The target is the bacterial transcriptional repressor NrdR.

Target sequence: MKCPFCGSMDTRVLDSRPTLDGTAIRRRRECSSCGKRFTTYERYEEAPVLVVKKDGRREKFDREKIKNGMIKACEKRPVTYEQIEEAVNRICLKLREEGSFEVETKRIGELVMEELKKLDQVAYVRLASVYRDFREVDQFLEIVKELKREKEGEEQ

Starting minibinder sequence: DDNEVGILAEGFAHLLNRGLDKKAKKLIRIVIAEDADMFAKNMESFVKHILENGASPEKTIEFLELVMEVTDNPDIVSAAEKQKKVAEEILANQ

Modelled complex:
Amino acid sequence: MKCPFCGSMDTRVLDSRPTLDGTAIRRRRECSSCGKRFTTYERYEEAPVLVVKKDGRREKFDREKIKNGMIKACEKRPVTYEQIEEAVNRICLKLREEGSFEVETKRIGELVMEELKKLDQVAYVRLASVYRDFREVDQFLEIVKELKREKEGEEQ
Amino acid sequence: DDNEVGILAEGFAHLLNRGLDKKAKKLIRIVIAEDADMFAKNMESFVKHILENGASPEKTIEFLELVMEVTDNPDIVSAAEKQKKVAEEILANQ
Repeated sequence: MKCPFCGSMDTRVLDSRPTLDGTAIRRRRECSSCGKRFTTYERYEEAPVLVVKKDGRREKFDREKIKNGMIKACEKRPVTYEQIEEAVNRICLKLREEGSFEVETKRIGELVMEELKKLDQVAYVRLASVYRDFREVDQFLEIVKELKREKEGEEQ
Repeated sequence: DDNEVGILAEGFAHLLNRGLDKKAKKLIRIVIAEDADMFAKNMESFVKHILENGASPEKTIEFLELVMEVTDNPDIVSAAEKQKKVAEEILANQ
């Protein structure tokens, strides 16, 4: 690990202990170049910590914001609250598997779209039309053709 | 089939809400060319989906007017005129 005082990469671990609550490993470290000692904490990396918006701003990841967006997309559709909850859980799990401290809004949107496609094709198209800002008939027709092909494949 | 009507209605509503009337007409022509009978028979369901998906009665009327601009098919025109009257009554009661 790089020394925070002199920038040398020649540092070593002197001691490692669990924190009192057991959620992290406290490590005491020493730089061989400048001799200074410092402490680091190793914690489970929760995925993701921050959402990067289109304008570059960062905000805390909020599971409820995703859920509320899916509830809105499924308005008046035959999709249950339990189906939406399970879909949100799958999105959160997939983001955690990717292991990043930051995730783009675009990536979250893609995962939401993938789940909506499985839940309700009308809700999927509703969100896709807004999210991708469709301005051409061909963009829309491509989605319609893909959904028809997937439905036919399921019947086989 | 119920999903297909809903999907197409979302496409119509989206294009109309963006002011893309020429492209909405293109989509209407394509749907009519594929299955004019289906389009005529399901006109009420198309309008229902457009209204339930957040389009205004005004946008529904615009949709139906565009339909009548692109085809002379008597079954389609008759269905569109009927649904236009329904939408106009909804608007008048707001």

All structures and changes in binding described here come from computation, not from experiment.

Q: What does the mutation Ile7→Glu do to the starting binder, our first baseline?

A: It brings a large predicted loss. Ile7, on the binder's first helix, rests against the target's Gln121, Val122, Val125 and Phe140, whereas the glutamate variant cannot be placed reliably. This mostly hydrophobic patch probably offers a carboxylate little in return for the water it must shed.

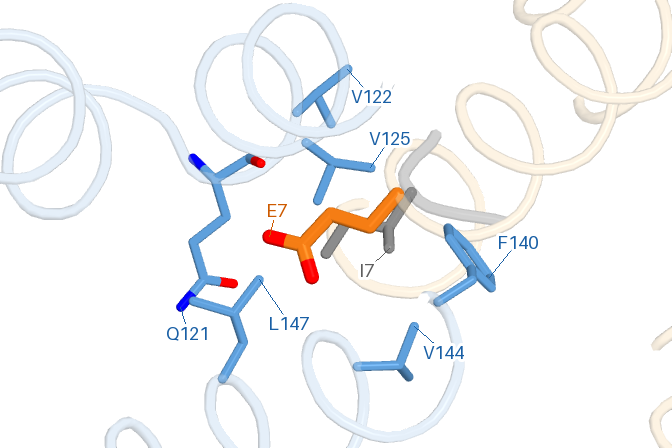
Ile7→Glu is laid onto the baseline pose near target Gln121, Val122, Val125 and Phe140, with the old side chain gray, the new one orange and target residues blue. Here and below, any dashes link polar atoms that lie close in one sampled model; the discussion ignores those that don't recur across predictions.

Q: How does Gly6→Trp + Lys23→His fare?

A: It ranks lower. In the baseline, Gly6 just grazes target Val122, and Lys23, on the second helix, forms a salt bridge with target Glu136. The variant's position is uncertain. Tryptophan might crowd the interface, and a largely neutral histidine would pair less well with glutamate, but the effects cannot be separated.

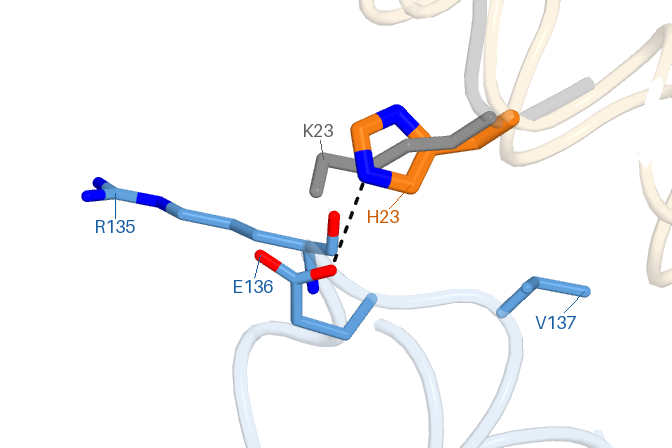
Lys23→His is shown beside target Arg135, Glu136 and Val137.

Q: What follows from Gly11→Asp + Ile30→Ser?

A: Predicted affinity decreases sharply. Binder Gly11 lightly touches target Phe140, and binder Ile30 brushes target Val137 and Leu141. No dependable arrangement emerges after the change. Adding charge and removing nonpolar bulk beside these hydrophobic residues could both be costly.

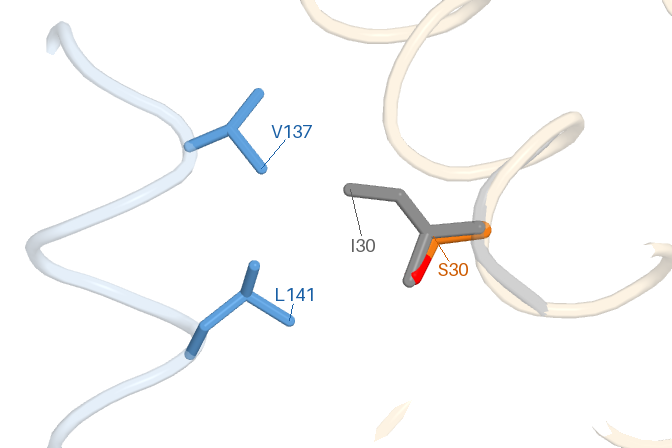
Ile30→Ser is overlaid on the baseline pose with target Val137 and Leu141.

Q: Where does Leu27→Ser + Asn53→Met rank?

A: Lower than the baseline. Leu27 lies against target Val137 and Phe140, while Asn53, on the third helix, hydrogen-bonds to target Arg126. The new contacts are uncertain, but serine is probably too small and polar to replace leucine, and methionine lacks asparagine's hydrogen-bonding amide.

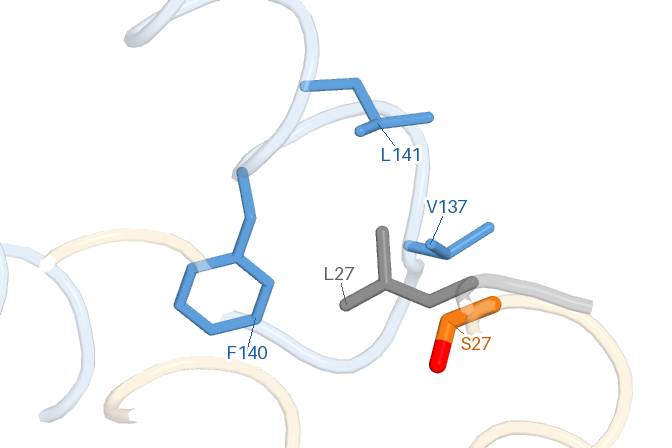
Leu27→Ser appears with target Val137, Phe140 and Leu141.

Q: What is the effect of Arg18→Asp + His49→Glu?

A: This step is a predicted loss. Arg18, on the first helix, pairs with target Asp133 despite the nearby positive charge of target Arg135, and binder His49 skims target Arg77. The variant has no trustworthy placement. Turning the attraction to Asp133 into repulsion is one plausible cause.

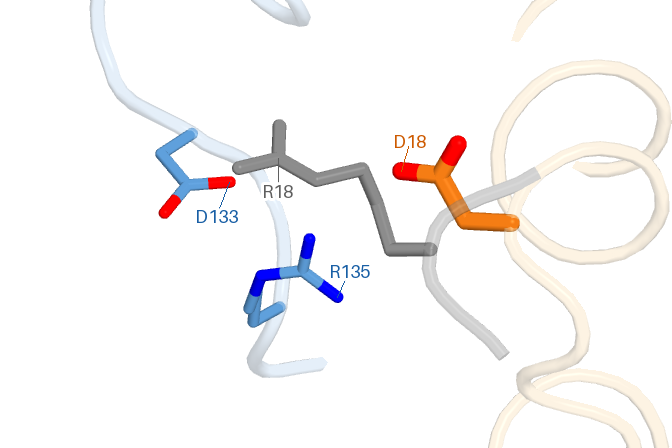
Arg18→Asp is drawn with target Asp133 and Arg135.

Q: What happens with Lys23→Ser alone?

A: Predicted affinity increases, and this variant replaces the starting design as the baseline. The salt bridge to target Glu136 gives way to a hydrogen bond with the backbone of target Arg135. Elsewhere, binder Glu10, His14 and Leu15 gain contact with target Val125, Asp133 and Phe134, respectively, while binder Glu4 loses its salt bridge to target Lys148. A small, neutral side chain may let the binder settle closer to the target loop spanning Asp133 to Glu136.

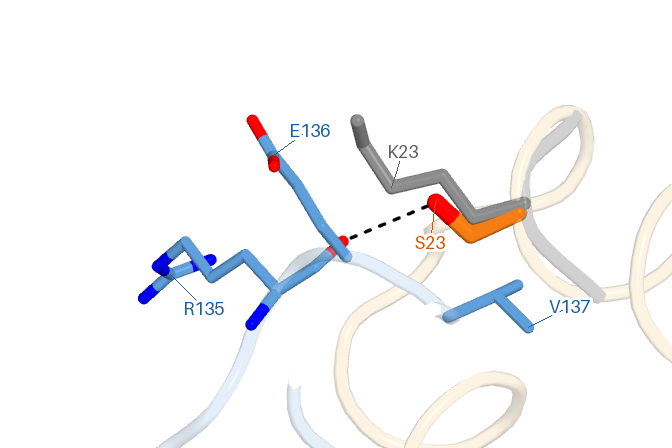
Lys23→Ser is shown next to target Arg135, Glu136 and Val137.

Q: How does Leu15→Phe + Glu52→Asp compare with this baseline?

A: The modelled interface improves, and both mutations are carried forward. Leu15, on the first helix, meets only Phe134 of the target, while phenylalanine also reaches Arg135, Glu136, Val137 and Phe140. Binder position 52 leans on target Lys76 either way. Binder Leu8 loses its packing against target Phe140, and binder Lys26 a salt bridge to target Asp138. The ring's broader coverage is a plausible benefit, though this step does not isolate it.

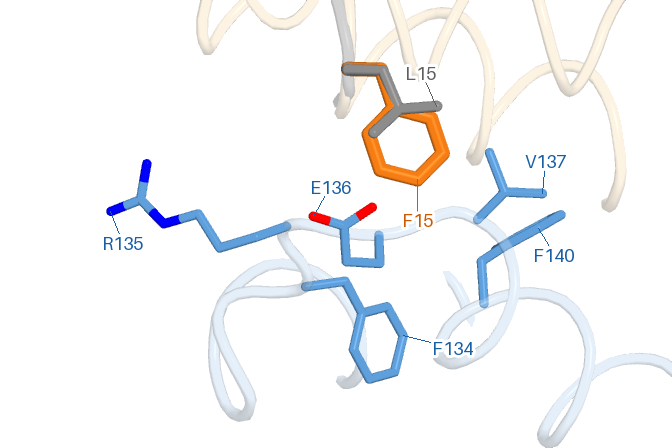
Leu15→Phe is seen among target Phe134, Arg135, Glu136, Val137 and Phe140.

Q: What comes of Ser23→Asp + Asp52→Asn?

A: The pair ranks lower. Asp23 contacts target Val137 and hydrogen-bonds to its backbone, replacing serine's bond to target Arg135. Asn52 adds a hydrogen bond to target Lys76, and binder Phe15 loses touch with Arg135. Placing an acid near target Glu136, or removing one beside Lys76, may outweigh the new bonds.

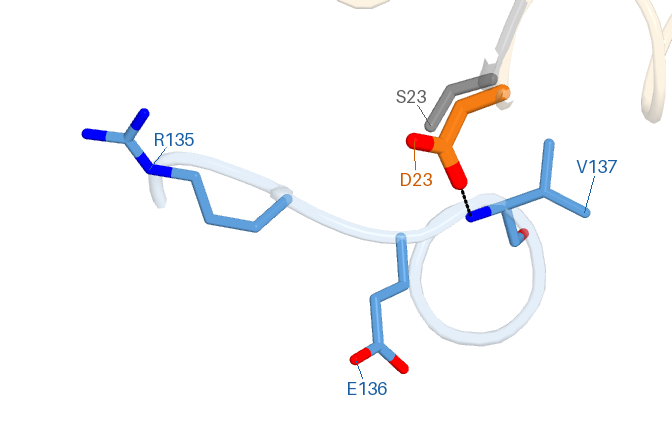
Ser23→Asp is pictured with target Arg135, Glu136 and Val137.

Q: How does the design respond to Leu8→His + Leu27→Met?

A: Predicted affinity decreases. His8, like leucine, makes only glancing contact with target Phe140, and Met27 still sits against target Val137 and Phe140. The contacts do not explain the loss.

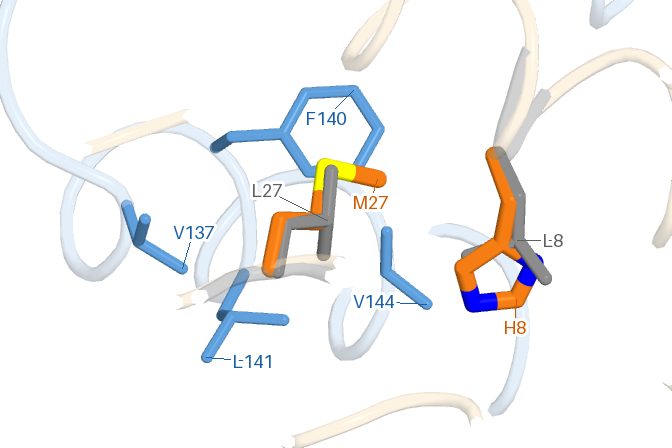
Leu8→His + Leu27→Met is shown with target Val137, Phe140, Leu141 and Val144.

Q: What about Phe15→Asp + Ile30→Phe?

A: The predicted loss is large, and the binder can no longer be positioned with confidence. Aspartate removes the ring that covers target Phe134, Val137 and Phe140 and substitutes a charge, probably a poor match for that surface. Extra bulk at binder position 30, near target Val137 and Leu141, may also contribute.

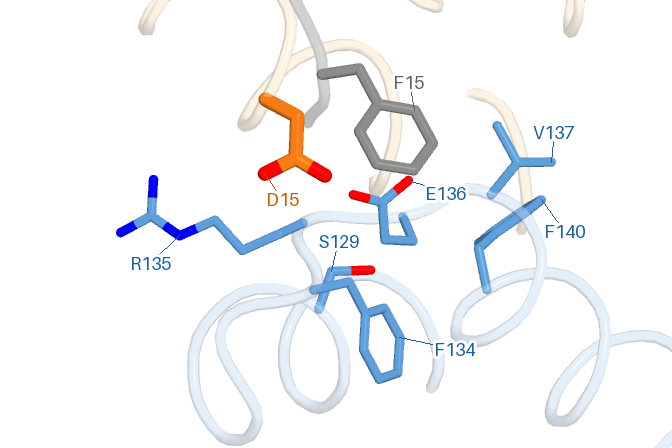
Phe15→Asp is superimposed on the baseline pose beside target Phe134, Val137 and Phe140.

Q: What does Phe15→Met + Arg18→Ala do?

A: The modelled interface deteriorates. Of phenylalanine's target partners, Met15 retains only Val137. Ala18 gives up the salt bridge to target Asp133 and scarcely reaches target Arg135. Both mutations reduce contact with the same loop, so either could be responsible.

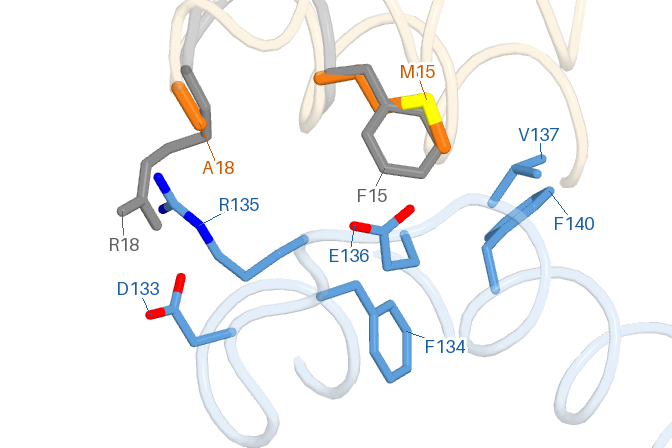
Phe15→Met + Arg18→Ala appears with target Asp133, Phe134, Arg135, Val137 and Phe140.

Q: How does Lys22→Glu fare?

A: Predicted affinity is essentially unchanged, and the baseline keeps lysine. Neither side chain at this second-helix position makes lasting contact with the target, which probably explains why the charge reversal is tolerated.

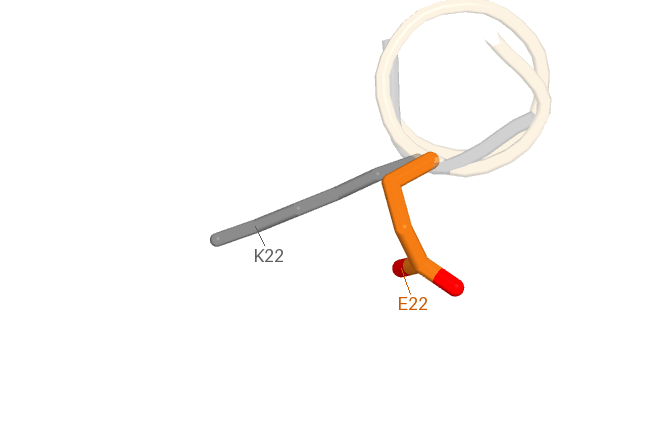
Lys22→Glu is shown with no target residue near enough to draw.

Q: Where does Phe15→Trp rank?

A: About level with the baseline, so Phe15 stays. Tryptophan keeps contact with target Phe134, Glu136, Val137 and Phe140, but binder positions 15, 20 and 23 lose their interactions with target Arg135. Meanwhile, binder Asn3 gains a hydrogen bond to target Gln121, and binder Ile30 settles against target Leu141. Either aromatic side chain seems able to cover this patch.

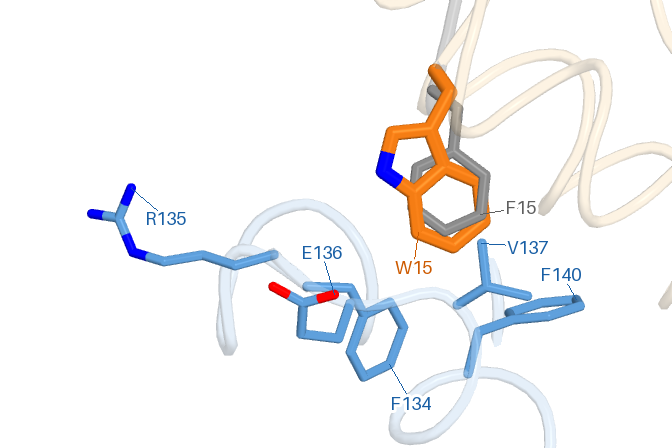
Phe15→Trp is drawn among target Phe134, Arg135, Glu136, Val137 and Phe140.

Q: What is the result of Glu10→Trp + Lys26→Trp?

A: The variant ranks far lower. Trp10, on the first helix, hydrogen-bonds to target Ser129 but gives up glutamate's salt bridge with target Arg126 and its contact with target Val122. Trp26 meets target Val137 as lysine does. Binder His14 and Phe15 lose their packing with target Phe134 and Phe140, respectively, although binder Ile7 gains Phe140 and binder Asn53 bonds to Arg126. The missing charge pair and displacement by the bulky rings are both plausible causes.

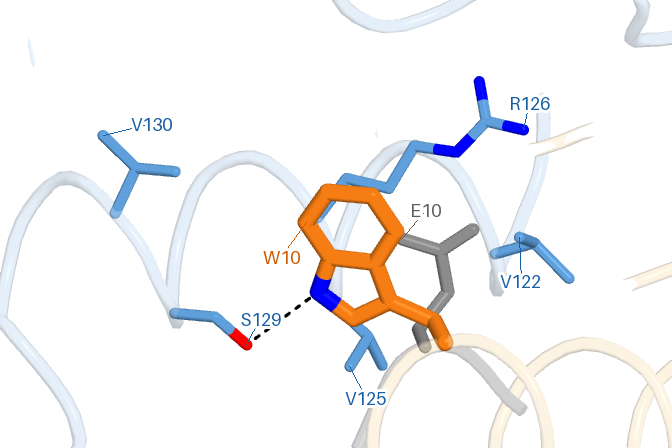
Glu10→Trp is shown alongside target Val122, Val125, Arg126 and Ser129.

Q: What happens with His14→Gln + His49→Thr?

A: Predicted affinity decreases. His14, on the first helix, lies against target Ser129 and Phe134 and hydrogen-bonds to the latter's backbone. Gln14 touches and bonds to Ser129 alone, while Thr49 loses the faint contact with target Arg77. Binder Arg18 picks up a bond to the Phe134 backbone, and binder Ile7 reaches target Phe140. Histidine's flat ring may fit the loop better than glutamine, though position 49 could also matter.

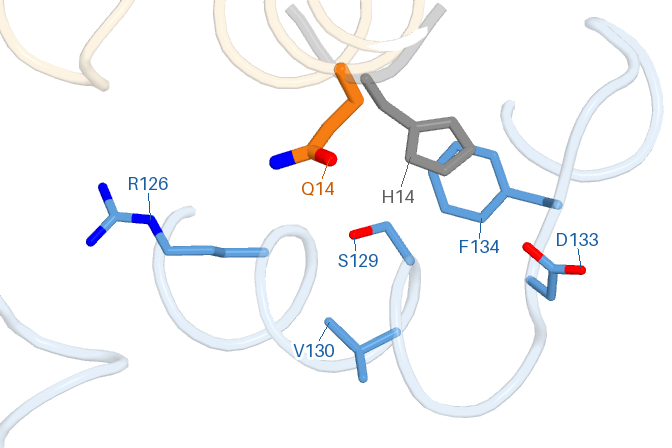
His14→Gln is pictured near target Ser129, Asp133 and Phe134.

Q: How does Phe15→Leu + His49→Leu compare?

A: It gives a predicted loss. Leu15 again reaches only target Phe134, and Leu49 has no persistent target partner. Binder Ile7 gains contact with target Phe140 and binder Asn53 a hydrogen bond to target Arg126, apparently without making up the difference. This fits a preference for an aromatic residue at 15, although the second mutation prevents a clean assignment.

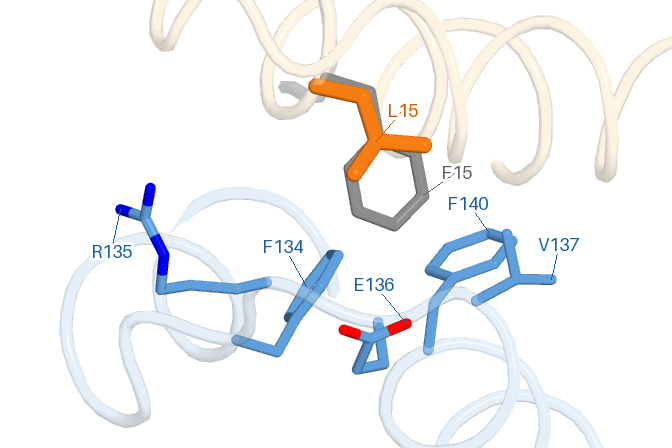
Phe15→Leu appears beside target Phe134, Val137 and Phe140.

Q: What is the effect of Ile7→Leu?

A: The modelled interface deteriorates. In the current baseline, Ile7 contacts the target's Gln121, Val125 and Leu147, and leucine trades Leu147 for Val122. Binder Asn3 gains a hydrogen bond to Gln121, but binder Asp1 loses its salt bridge to target Lys151 and binder Glu10 its contact with Val125. Since both side chains are nonpolar and equal in size, isoleucine's branching close to the backbone probably fits better.

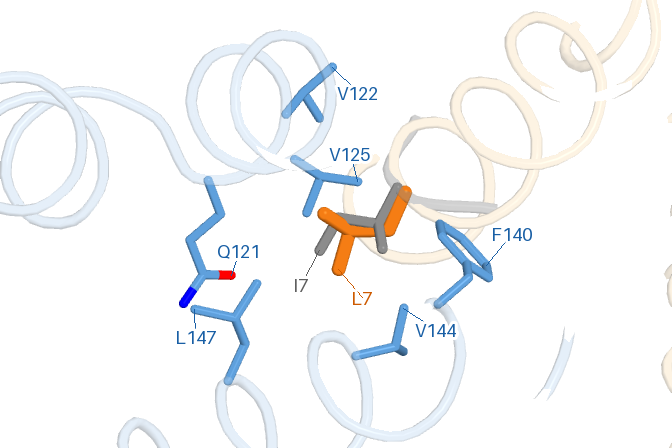
Ile7→Leu is seen with target Gln121, Val122, Val125 and Leu147.

Q: What comes of Leu20→Ser + Asn53→Ser?

A: This step is a predicted gain, and both mutations are kept. Leu20, in a binder loop, rests on target Arg135, whereas Ser20 has no stable target contact. Position 53 only grazes target Arg126 before and after. Binder Arg18 now lies against Arg135, while binder Phe15 and Ser23 lose their interactions with it. These contacts do not clearly explain the gain, and neither serine can be credited alone.

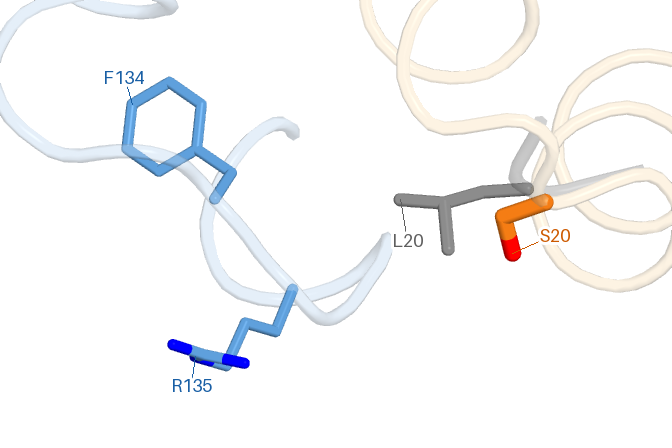
Leu20→Ser is shown with target Phe134 and Arg135.

The best design overall carries Leu15→Phe + Leu20→Ser + Lys23→Ser + Glu52→Asp + Asn53→Ser. It ranks far higher than the start, and its interface is predicted with confidence.

Final sequence: DDNEVGILAEGFAHFLNRGSDKSAKKLIRIVIAEDADMFAKNMESFVKHILDSGASPEKTIEFLELVMEVTDNPDIVSAAEKQKKVAEEILANQ

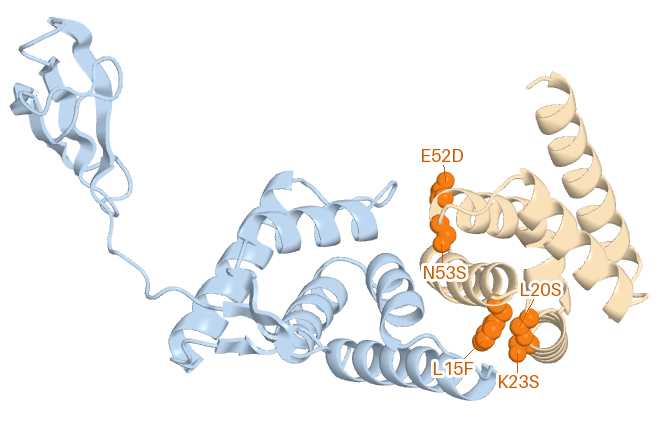
The whole final complex is shown with the target pale blue, the binder pale orange and the side chains that differ from the start as orange spheres.

The predictions favor a binder whose first helix covers NrdR's hydrophobic surface and pairs with the charges around it. Binder position 7 prefers isoleucine against target Val122 and Val125, even over leucine. Position 15 does best with phenylalanine or tryptophan spanning target Phe134, Val137 and Phe140. On the second helix, small, neutral serine is favored at 23, although its hydrogen bond does not persist in the final model.

Evidence from paired mutations, which is less direct, supports keeping binder Glu10 opposite target Arg126, binder His14 at the backbone of target Phe134, binder Arg18 opposite target Asp133, and binder Leu27 against target Val137 and Phe140. Serines at binder positions 20 and 53 are favored together, and position 22 tolerates either charge.

The predictions argue against an acid at binder position 7 and probably at 11 and 15, all of which face hydrophobic target residues. They also disfavor tryptophans at 10 and 26 together. A salt bridge is not always worth keeping: at position 23, predicted affinity increases when lysine gives way to serine.